Tuning a nanobody against a bacterial DUF2282 protein

This site on a bacterial DUF2282 domain-containing protein poses a mixed chemical problem. Greasy side chains lie beside acids, bases and exposed backbone, so a binder must cover the nonpolar surface without stranding polar groups away from water.

The target sequence is: MNTVTRLLFLLPLFASAAAMADTYPKRTLVAGSMVCCKAGDWTKMVEASLDQDEDEAGRLIESGKCRTISTATKVNFIEGPKDGDKSALIQLPSGKTAMTANGWLR

The starting nanobody (VHH) is: EVQLVESGGGLVQPGRSLTLSCAASGSITSSDWLGWYRQAPGKQRELVAAILADETYYADSVKGRFTISRDNAKNSIYLQMNSLRPEDTALYYCARRDGEYFGRLYWGQGTQVTVSS

Folding the sequences together gives this model.
Amino acid sequence: MNTVTRLLFLLPLFASAAAMADTYPKRTLVAGSMVCCKAGDWTKMVEASLDQDEDEAGRLIESGKCRTISTATKVNFIEGPKDGDKSALIQLPSGKTAMTANGWLR
Amino acid sequence: EVQLVESGGGLVQPGRSLTLSCAASGSITSSDWLGWYRQAPGKQRELVAAILADETYYADSVKGRFTISRDNAKNSIYLQMNSLRPEDTALYYCARRDGEYFGRLYWGQGTQVTVSS
Repeated sequence: MNTVTRLLFLLPLFASAAAMADTYPKRTLVAGSMVCCKAGDWTKMVEASLDQDEDEAGRLIESGKCRTISTATKVNFIEGPKDGDKSALIQLPSGKTAMTANGWLR
Repeated sequence: EVQLVESGGGLVQPGRSLTLSCAASGSITSSDWLGWYRQAPGKQRELVAAILADETYYADSVKGRFTISRDNAKNSIYLQMNSLRPEDTALYYCARRDGEYFGRLYWGQGTQVTVSS
């Protein structure tokens, strides 16, 4: 009985489908990267950056919708890029989700 | 303080190739937004190509002909321009947006590319 119970908790390679479905891989978000709270804000930030729209980029920072990550930060990797999309959905240590560039995740 | 110095511009014939280089005074990191922009006389400055987090973006007018790249060991950004056309004639600027100073954009002084027969 005790061995079977430990087997359910100690099977990272044999983890039940339920346990693996609840676990996200860890990645490291590099220092100096950017995160935005929502996918729409991330899209606006990328477009502003590409279009040289300093006012819009600044507004996204000042409103708290996007922010720079000053220290390399371990995050949960929820979802990677899809067709035509170069972003990733992550979960920060606070538990909140955010969007960032997939290429900033190590 | 960040300085960017472009080089490699010149006068070339249509159909030829040219490589632009941009030397940065500080280390280029994966968090940087890097780009090449151009401005033809009487026109607004436009995006040519950019790198964000190892992903590349191109203006439709240069896709398949131009390639942006970087070499972090040399603190340099490159633009390989193939199959040049007269409409590619412009002053080409290197740009860097430091990830830590997101919202701040640094420009080089530009290098002239003239495509003429």

All structures and binding effects here are computed estimates that experiments would have to confirm. Numbering is sequential along each chain and follows no antibody scheme. Substitutions are always in the binder, and each candidate is compared with the current lead, initially the starting design.

The first candidate combines L52D, E55D and R97V. Binder Leu52 rests against target Val46 and Trp104, Glu55 lies on target Lys86, and Arg97 makes a hydrogen bond to target Ser49 and a salt bridge to target Glu54. The set is predicted to destabilize the complex greatly. No reliable pose emerges, possibly because a nonpolar contact and a charge pair go together.

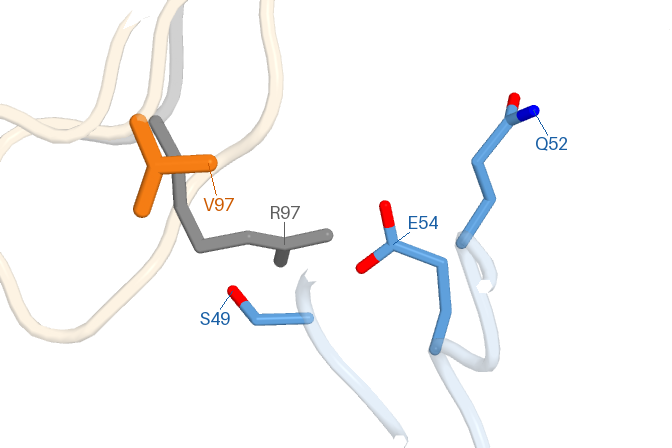
R97V overlaid on the earlier pose, with the old side chain gray, the new one orange, and target Ser49, Gln52 and Glu54 blue. These views use one predicted model apiece and draw its polar contacts as dashes; the description keeps to bonds found in a majority of the models.

R97E reverses the charge of that arginine, while L105F replaces a leucine lying against target Gln52. Strong destabilization is predicted. The binder's placement is uncertain, but a glutamate here could repel target Glu54.

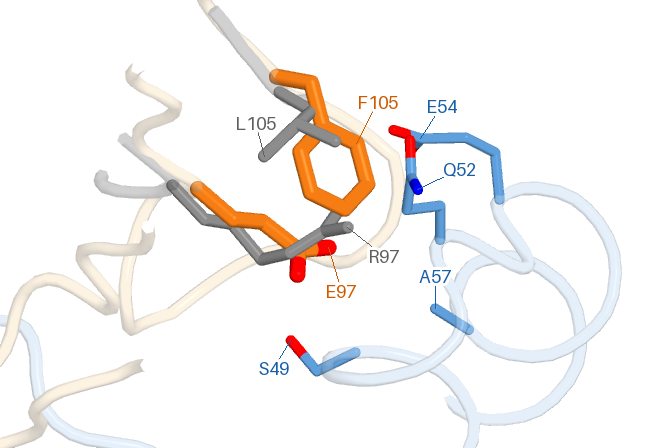
R97E and L105F overlaid on the earlier pose, near target Ser49, Gln52, Glu54 and Ala57.

Next come S31Y, E55Q and G99Q. Ser31 contacts target Gly32, Glu55 contacts target Lys86, and Gly99 hydrogen-bonds through its backbone to target Thr68. The complex is predicted to be far less stable, with no dependable pose. Two small loop residues grow considerably, which may crowd the interface.

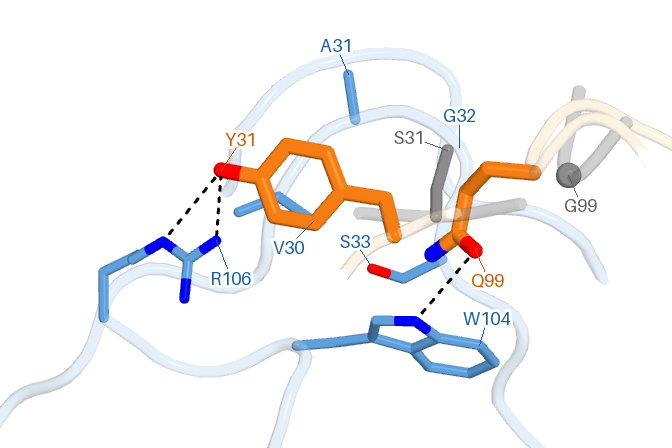
S31Y and G99Q near target Ala31, Gly32, Trp104 and Arg106.

A53T and Y57W enlarge an alanine nestled against target Gly103 and Trp104 and a tyrosine touching target Leu50 and Lys86. Together they are predicted to destabilize the complex severely. The new contacts cannot be assigned, so lack of room is only a guess.

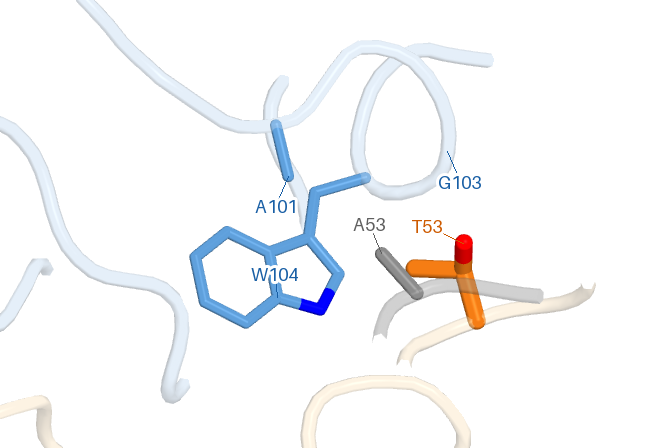
A53T overlaid on the earlier pose, beside target Ala101, Gly103 and Trp104.

W33K replaces a ring covering target Val46, Ser49 and Trp104, and G103H replaces a binder glycine grazing target Glu54. The prediction is a large loss of stability, without a settled pose. Placing a charge against a mostly nonpolar patch is one plausible cost.

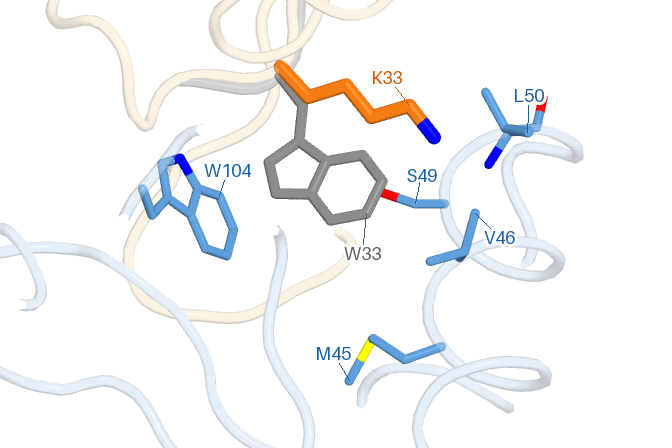
W33K overlaid on the earlier pose, near target Val46, Ser49 and Trp104.

Y57Q, R97K and G99H alter the tyrosine on target Leu50 and Lys86, the arginine bonded to target Ser49 and Glu54, and the glycine at target Thr68. This candidate is predicted to destabilize the complex sharply and cannot be placed reliably. Lysine keeps the charge but may miss arginine's bonding geometry, although either other substitution could be responsible.

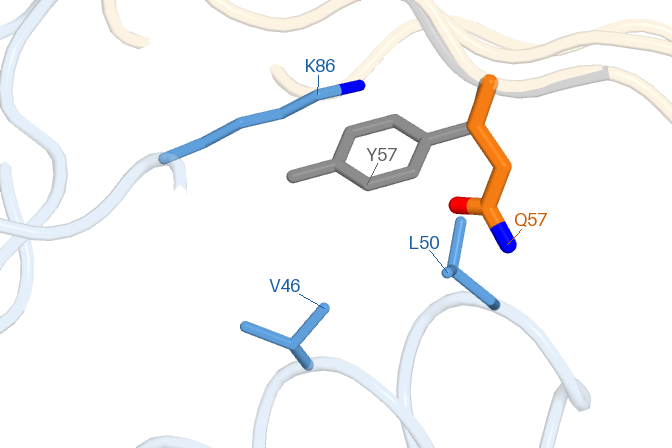
Y57Q overlaid on the earlier pose, near target Val46, Leu50 and Lys86.

W33I shrinks the side chain on target Val46, Ser49 and Trp104, while Y101V replaces a tyrosine with no consistent partner. The pair is predicted to stabilize the complex, and both substitutions enter the current lead. Ile33 only brushes target Met34 and Ser49, and Val101 just reaches target Thr68, so the contacts do not explain the gain.

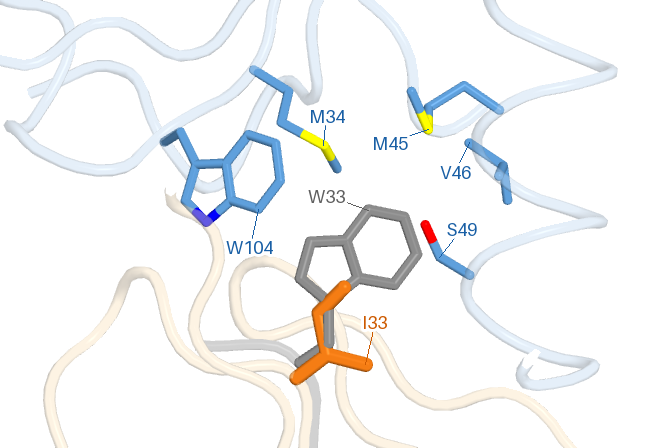
W33I near target Met34, Val46, Ser49 and Trp104.

E55K, G99I and F102Y are tried on this background, where Glu55 meets target Lys86, Gly99 skims target Gly32 and Thr68, and Phe102 has no lasting contact. The predicted destabilization is large. No trustworthy pose results; Lys55 might repel target Lys86, or isoleucine might restrict a loop that glycine leaves flexible.

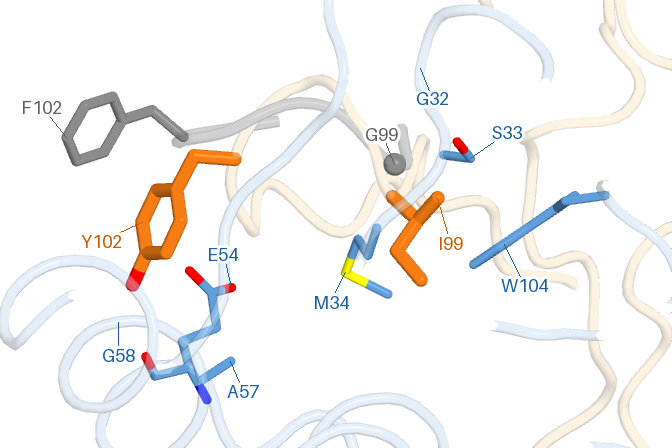
F102Y and G99I overlaid on the earlier pose, near target Gly32, Met34, Glu54 and Ala57.

Another candidate pairs F102Y, at that unengaged phenylalanine, with E100K, at a glutamate grazing target Gly32. It is predicted to stabilize the complex and becomes the current lead. Tyr102 settles against target Ile61 and Thr68, while Lys100 stays at the fringe. The added packing probably helps, though the charge reversal could too. F102Y also appears in the previous candidate, a reminder that a group's outcome does not judge each member.

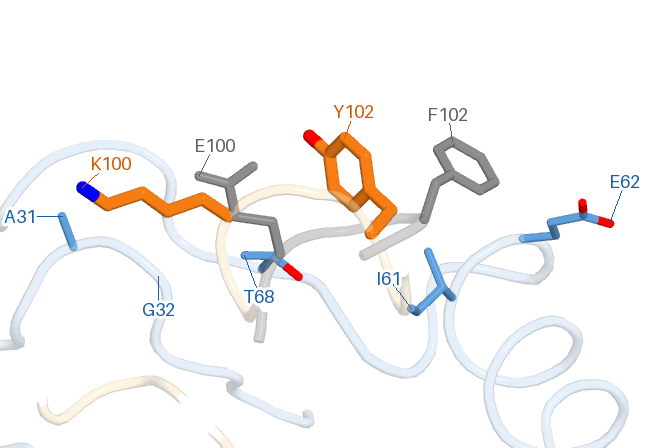
F102Y and E100K near target Gly32, Ile61 and Thr68.

I33W, E55L and K100S follow. Ile33 and Lys100 make only glancing contact with target Ser49 and Gly32, respectively, and Glu55 still rests on target Lys86. Stabilization is predicted, and all three are carried forward.

The pose shifts. Leu55 lies among target Val46, Leu50, Lys86 and Ala101, where a hydrocarbon side chain should suit both the nonpolar residues and the lysine's carbon stem. The restored Trp33 now contacts target Leu50 and Gln52 and hydrogen-bonds to that leucine's backbone, while binder Tyr37 loses its contacts with both. The backbone of Ser100 bonds to target Gln52, and binder Asp54 gains contacts with target Lys86 and Gly103. The benefit may belong to the whole rearrangement.

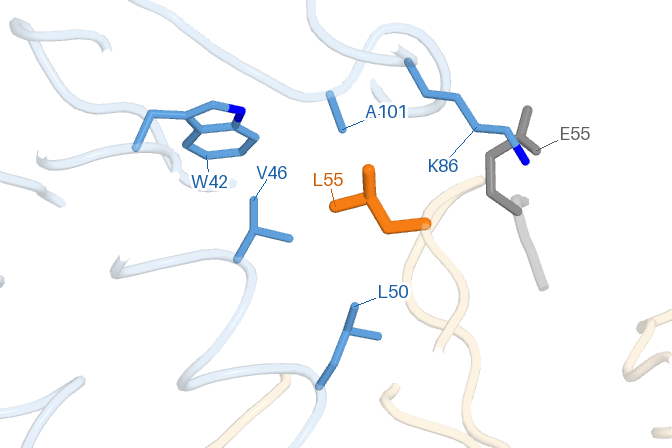
E55L among target Trp42, Val46, Leu50, Lys86 and Ala101.

S30D, T56L and S100K change serines whose backbones bond to target Trp104 and Gln52, and a threonine just reaching target Leu50. They are predicted to destabilize the complex substantially. Yet both backbone bonds survive, Asp30 adds a salt bridge to target Arg106, and Lys100 reaches target Gly32, Met34 and Trp104. Leu56 remains peripheral, and binder Ala53 leaves target Gly103. The contacts do not readily explain this, though stripping water from new charges may cost more than their interactions repay.

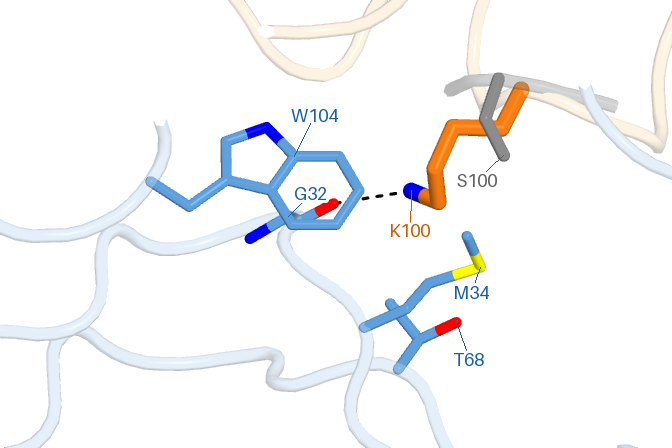
S100K near target Gly32, Met34, Thr68 and Trp104.

In A50M, Y57H and S100Y, the outgoing alanine brushes target Leu50, the tyrosine rests on it, and the serine's backbone bonds to target Gln52. A much less stable complex is predicted. The pose is unresolved, and extra bulk at two small positions is a possible cause.

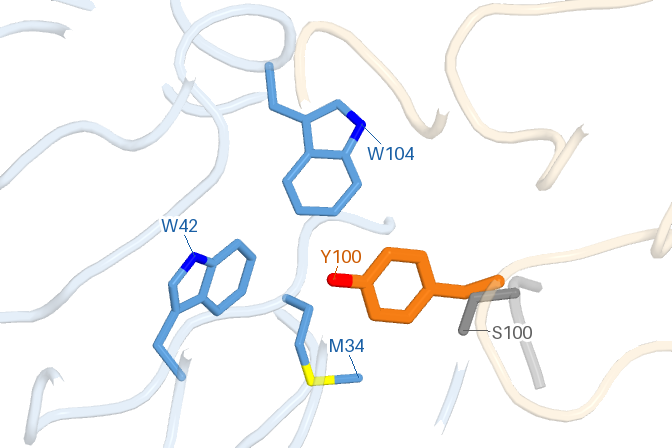
S100Y near target Met34, Trp42 and Trp104.

W33Q removes the ring on target Leu50 and Gln52, and V101L lengthens a valine that now sits against target Gln52 and Ala57. The pair is predicted to destabilize the complex heavily. Gln33 bonds to target Ser49, and Leu101 occupies a different patch, around target Met34, Trp42 and Val46. Binder Leu55 loses target Val46, and binder Asp54 no longer lies against target Lys86, suggesting that the new contacts displace better ones.

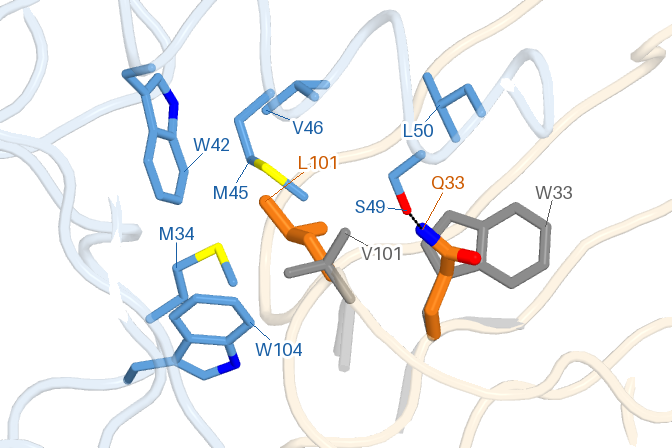
V101L and W33Q near target Met34, Trp42, Val46 and Ser49, with the old binder overlaid on the new pose.

W33V, L55M and V101D change the same tryptophan and valine, plus the leucine among target Val46, Leu50, Lys86 and Ala101. Predicted stability falls steeply, and no clear pose remains. Losing the ring's hydrogen bond or bringing an acid near target Glu54 could contribute; methionine cannot be judged separately.

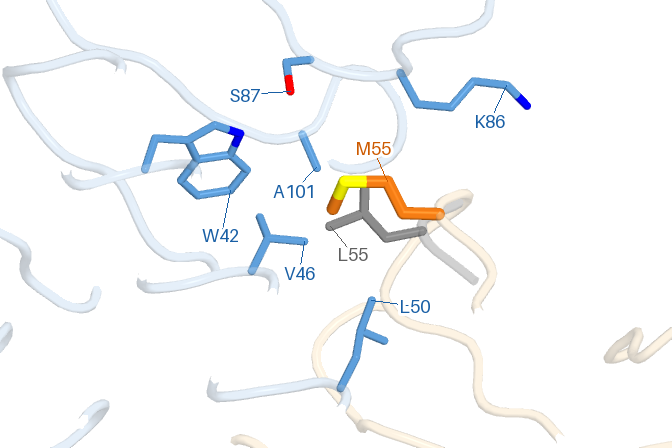
L55M among target Val46, Leu50, Lys86 and Ala101.

W33V, again removing the ring from target Leu50 and Gln52, is next paired with Y102F, at a tyrosine that now hydrogen-bonds to the backbone of target Ala57 and Gly58. This is predicted to destabilize the complex. Val33 scarcely reaches the target, while Phe102 lies against target Glu54, Ala57, Gly58 and Ile61. Neither new side chain can hydrogen-bond, and packing apparently fails to compensate.

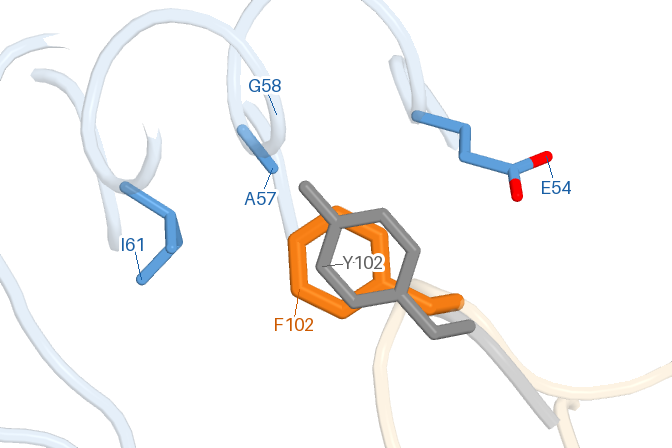
Y102F beside target Glu54, Ala57, Gly58 and Ile61.

W33F, L55K and V101G replace the tryptophan bonded to target Leu50, the leucine beside target Val46 and Lys86, and the valine on target Gln52 and Ala57. Severe destabilization is predicted, with no credible placement. A lost hydrogen bond, a charge in a greasy patch and a looser loop are all possible reasons.

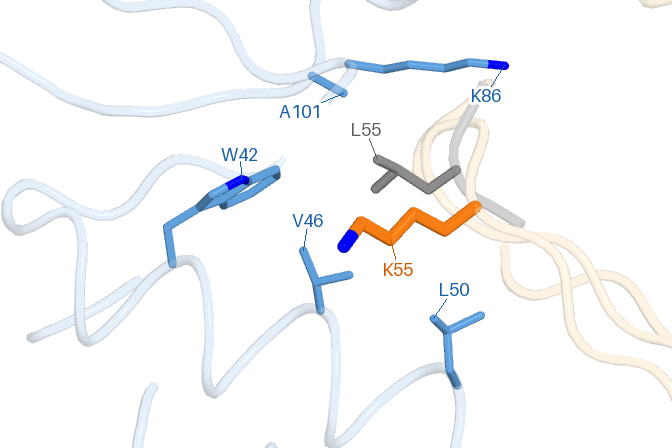
L55K among target Val46, Leu50, Lys86 and Ala101.

T29S changes a threonine without a regular partner, and S31V a serine that bonds to the backbone of target Ala31 and touches target Gly32. Predicted stability is essentially unchanged, so the current lead stays. Ser29 remains unengaged, while Val31 contacts target Gly32 and Trp104, perhaps trading a hydrogen bond for comparable packing.

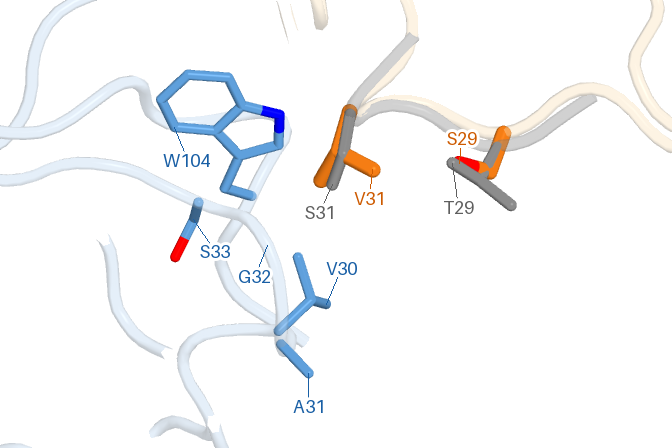
S31V and T29S near target Ala31, Gly32 and Trp104.

A53L and Y57N replace the alanine against target Gly103 and Trp104 and the tyrosine on target Leu50. They are predicted to destabilize the complex greatly. Leu53 sits instead among target Trp42, Val46, Lys86 and Ala101, Asn57 bonds to target Asp51, and binder Ser30 and Ser31 lose their hydrogen bonds. The leucine may be too large for alanine's place, pushing the loops out of register.

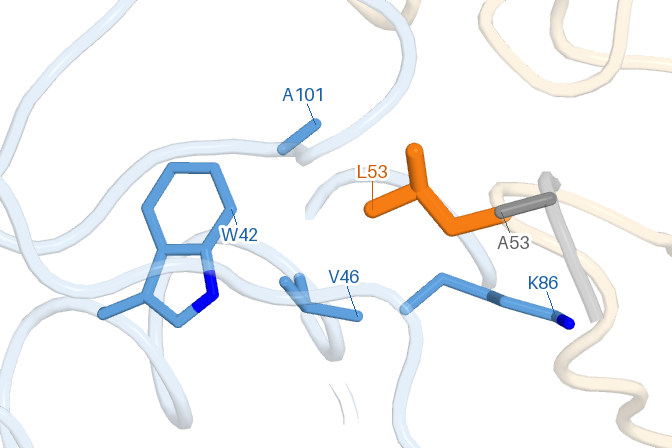
A53L near target Trp42, Val46, Lys86 and Ala101, with the old binder overlaid on the new pose.

The best design overall carries E55L, E100S, Y101V and F102Y, with Trp33 restored, and is predicted to form a far more stable complex than the starting nanobody, with a confidently modelled interface.

Its sequence is: EVQLVESGGGLVQPGRSLTLSCAASGSITSSDWLGWYRQAPGKQRELVAAILADLTYYADSVKGRFTISRDNAKNSIYLQMNSLRPEDTALYYCARRDGSVYGRLYWGQGTQVTVSS

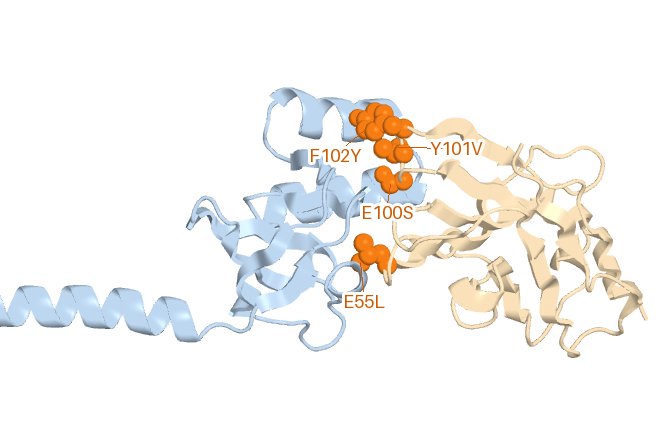
The final complex, with the target pale blue, the binder pale orange and side chains that differ from the start as orange spheres.

For this target, the predictions favor fitted nonpolar contacts surrounded by hydrogen bonds, many involving backbone. In the binder's CDR2 loop, that means Leu55 in the patch around target Val46, Leu52 and a small Ala53 against target Trp104, Tyr57 on target Leu50, and Asp54 bonding to target Lys86 and Gly103. CDR1 contributes bonds from Ser30 and Ser31, though valine appears tolerated at 31. In the final pose, binder Trp33 and Tyr102 are favored as rings that can also bond to target backbone. CDR3 further supplies Arg97 to pair with target Glu54, and compact Ser100 and Val101 at target Gln52.

The predictions disfavor candidates that replace Arg97 or Tyr57, enlarge Ala53 or Gly99, or put a charge in place of Leu55. Because the substitutions come in groups, these preferences are inferences, and added contacts alone do not guarantee better predicted binding.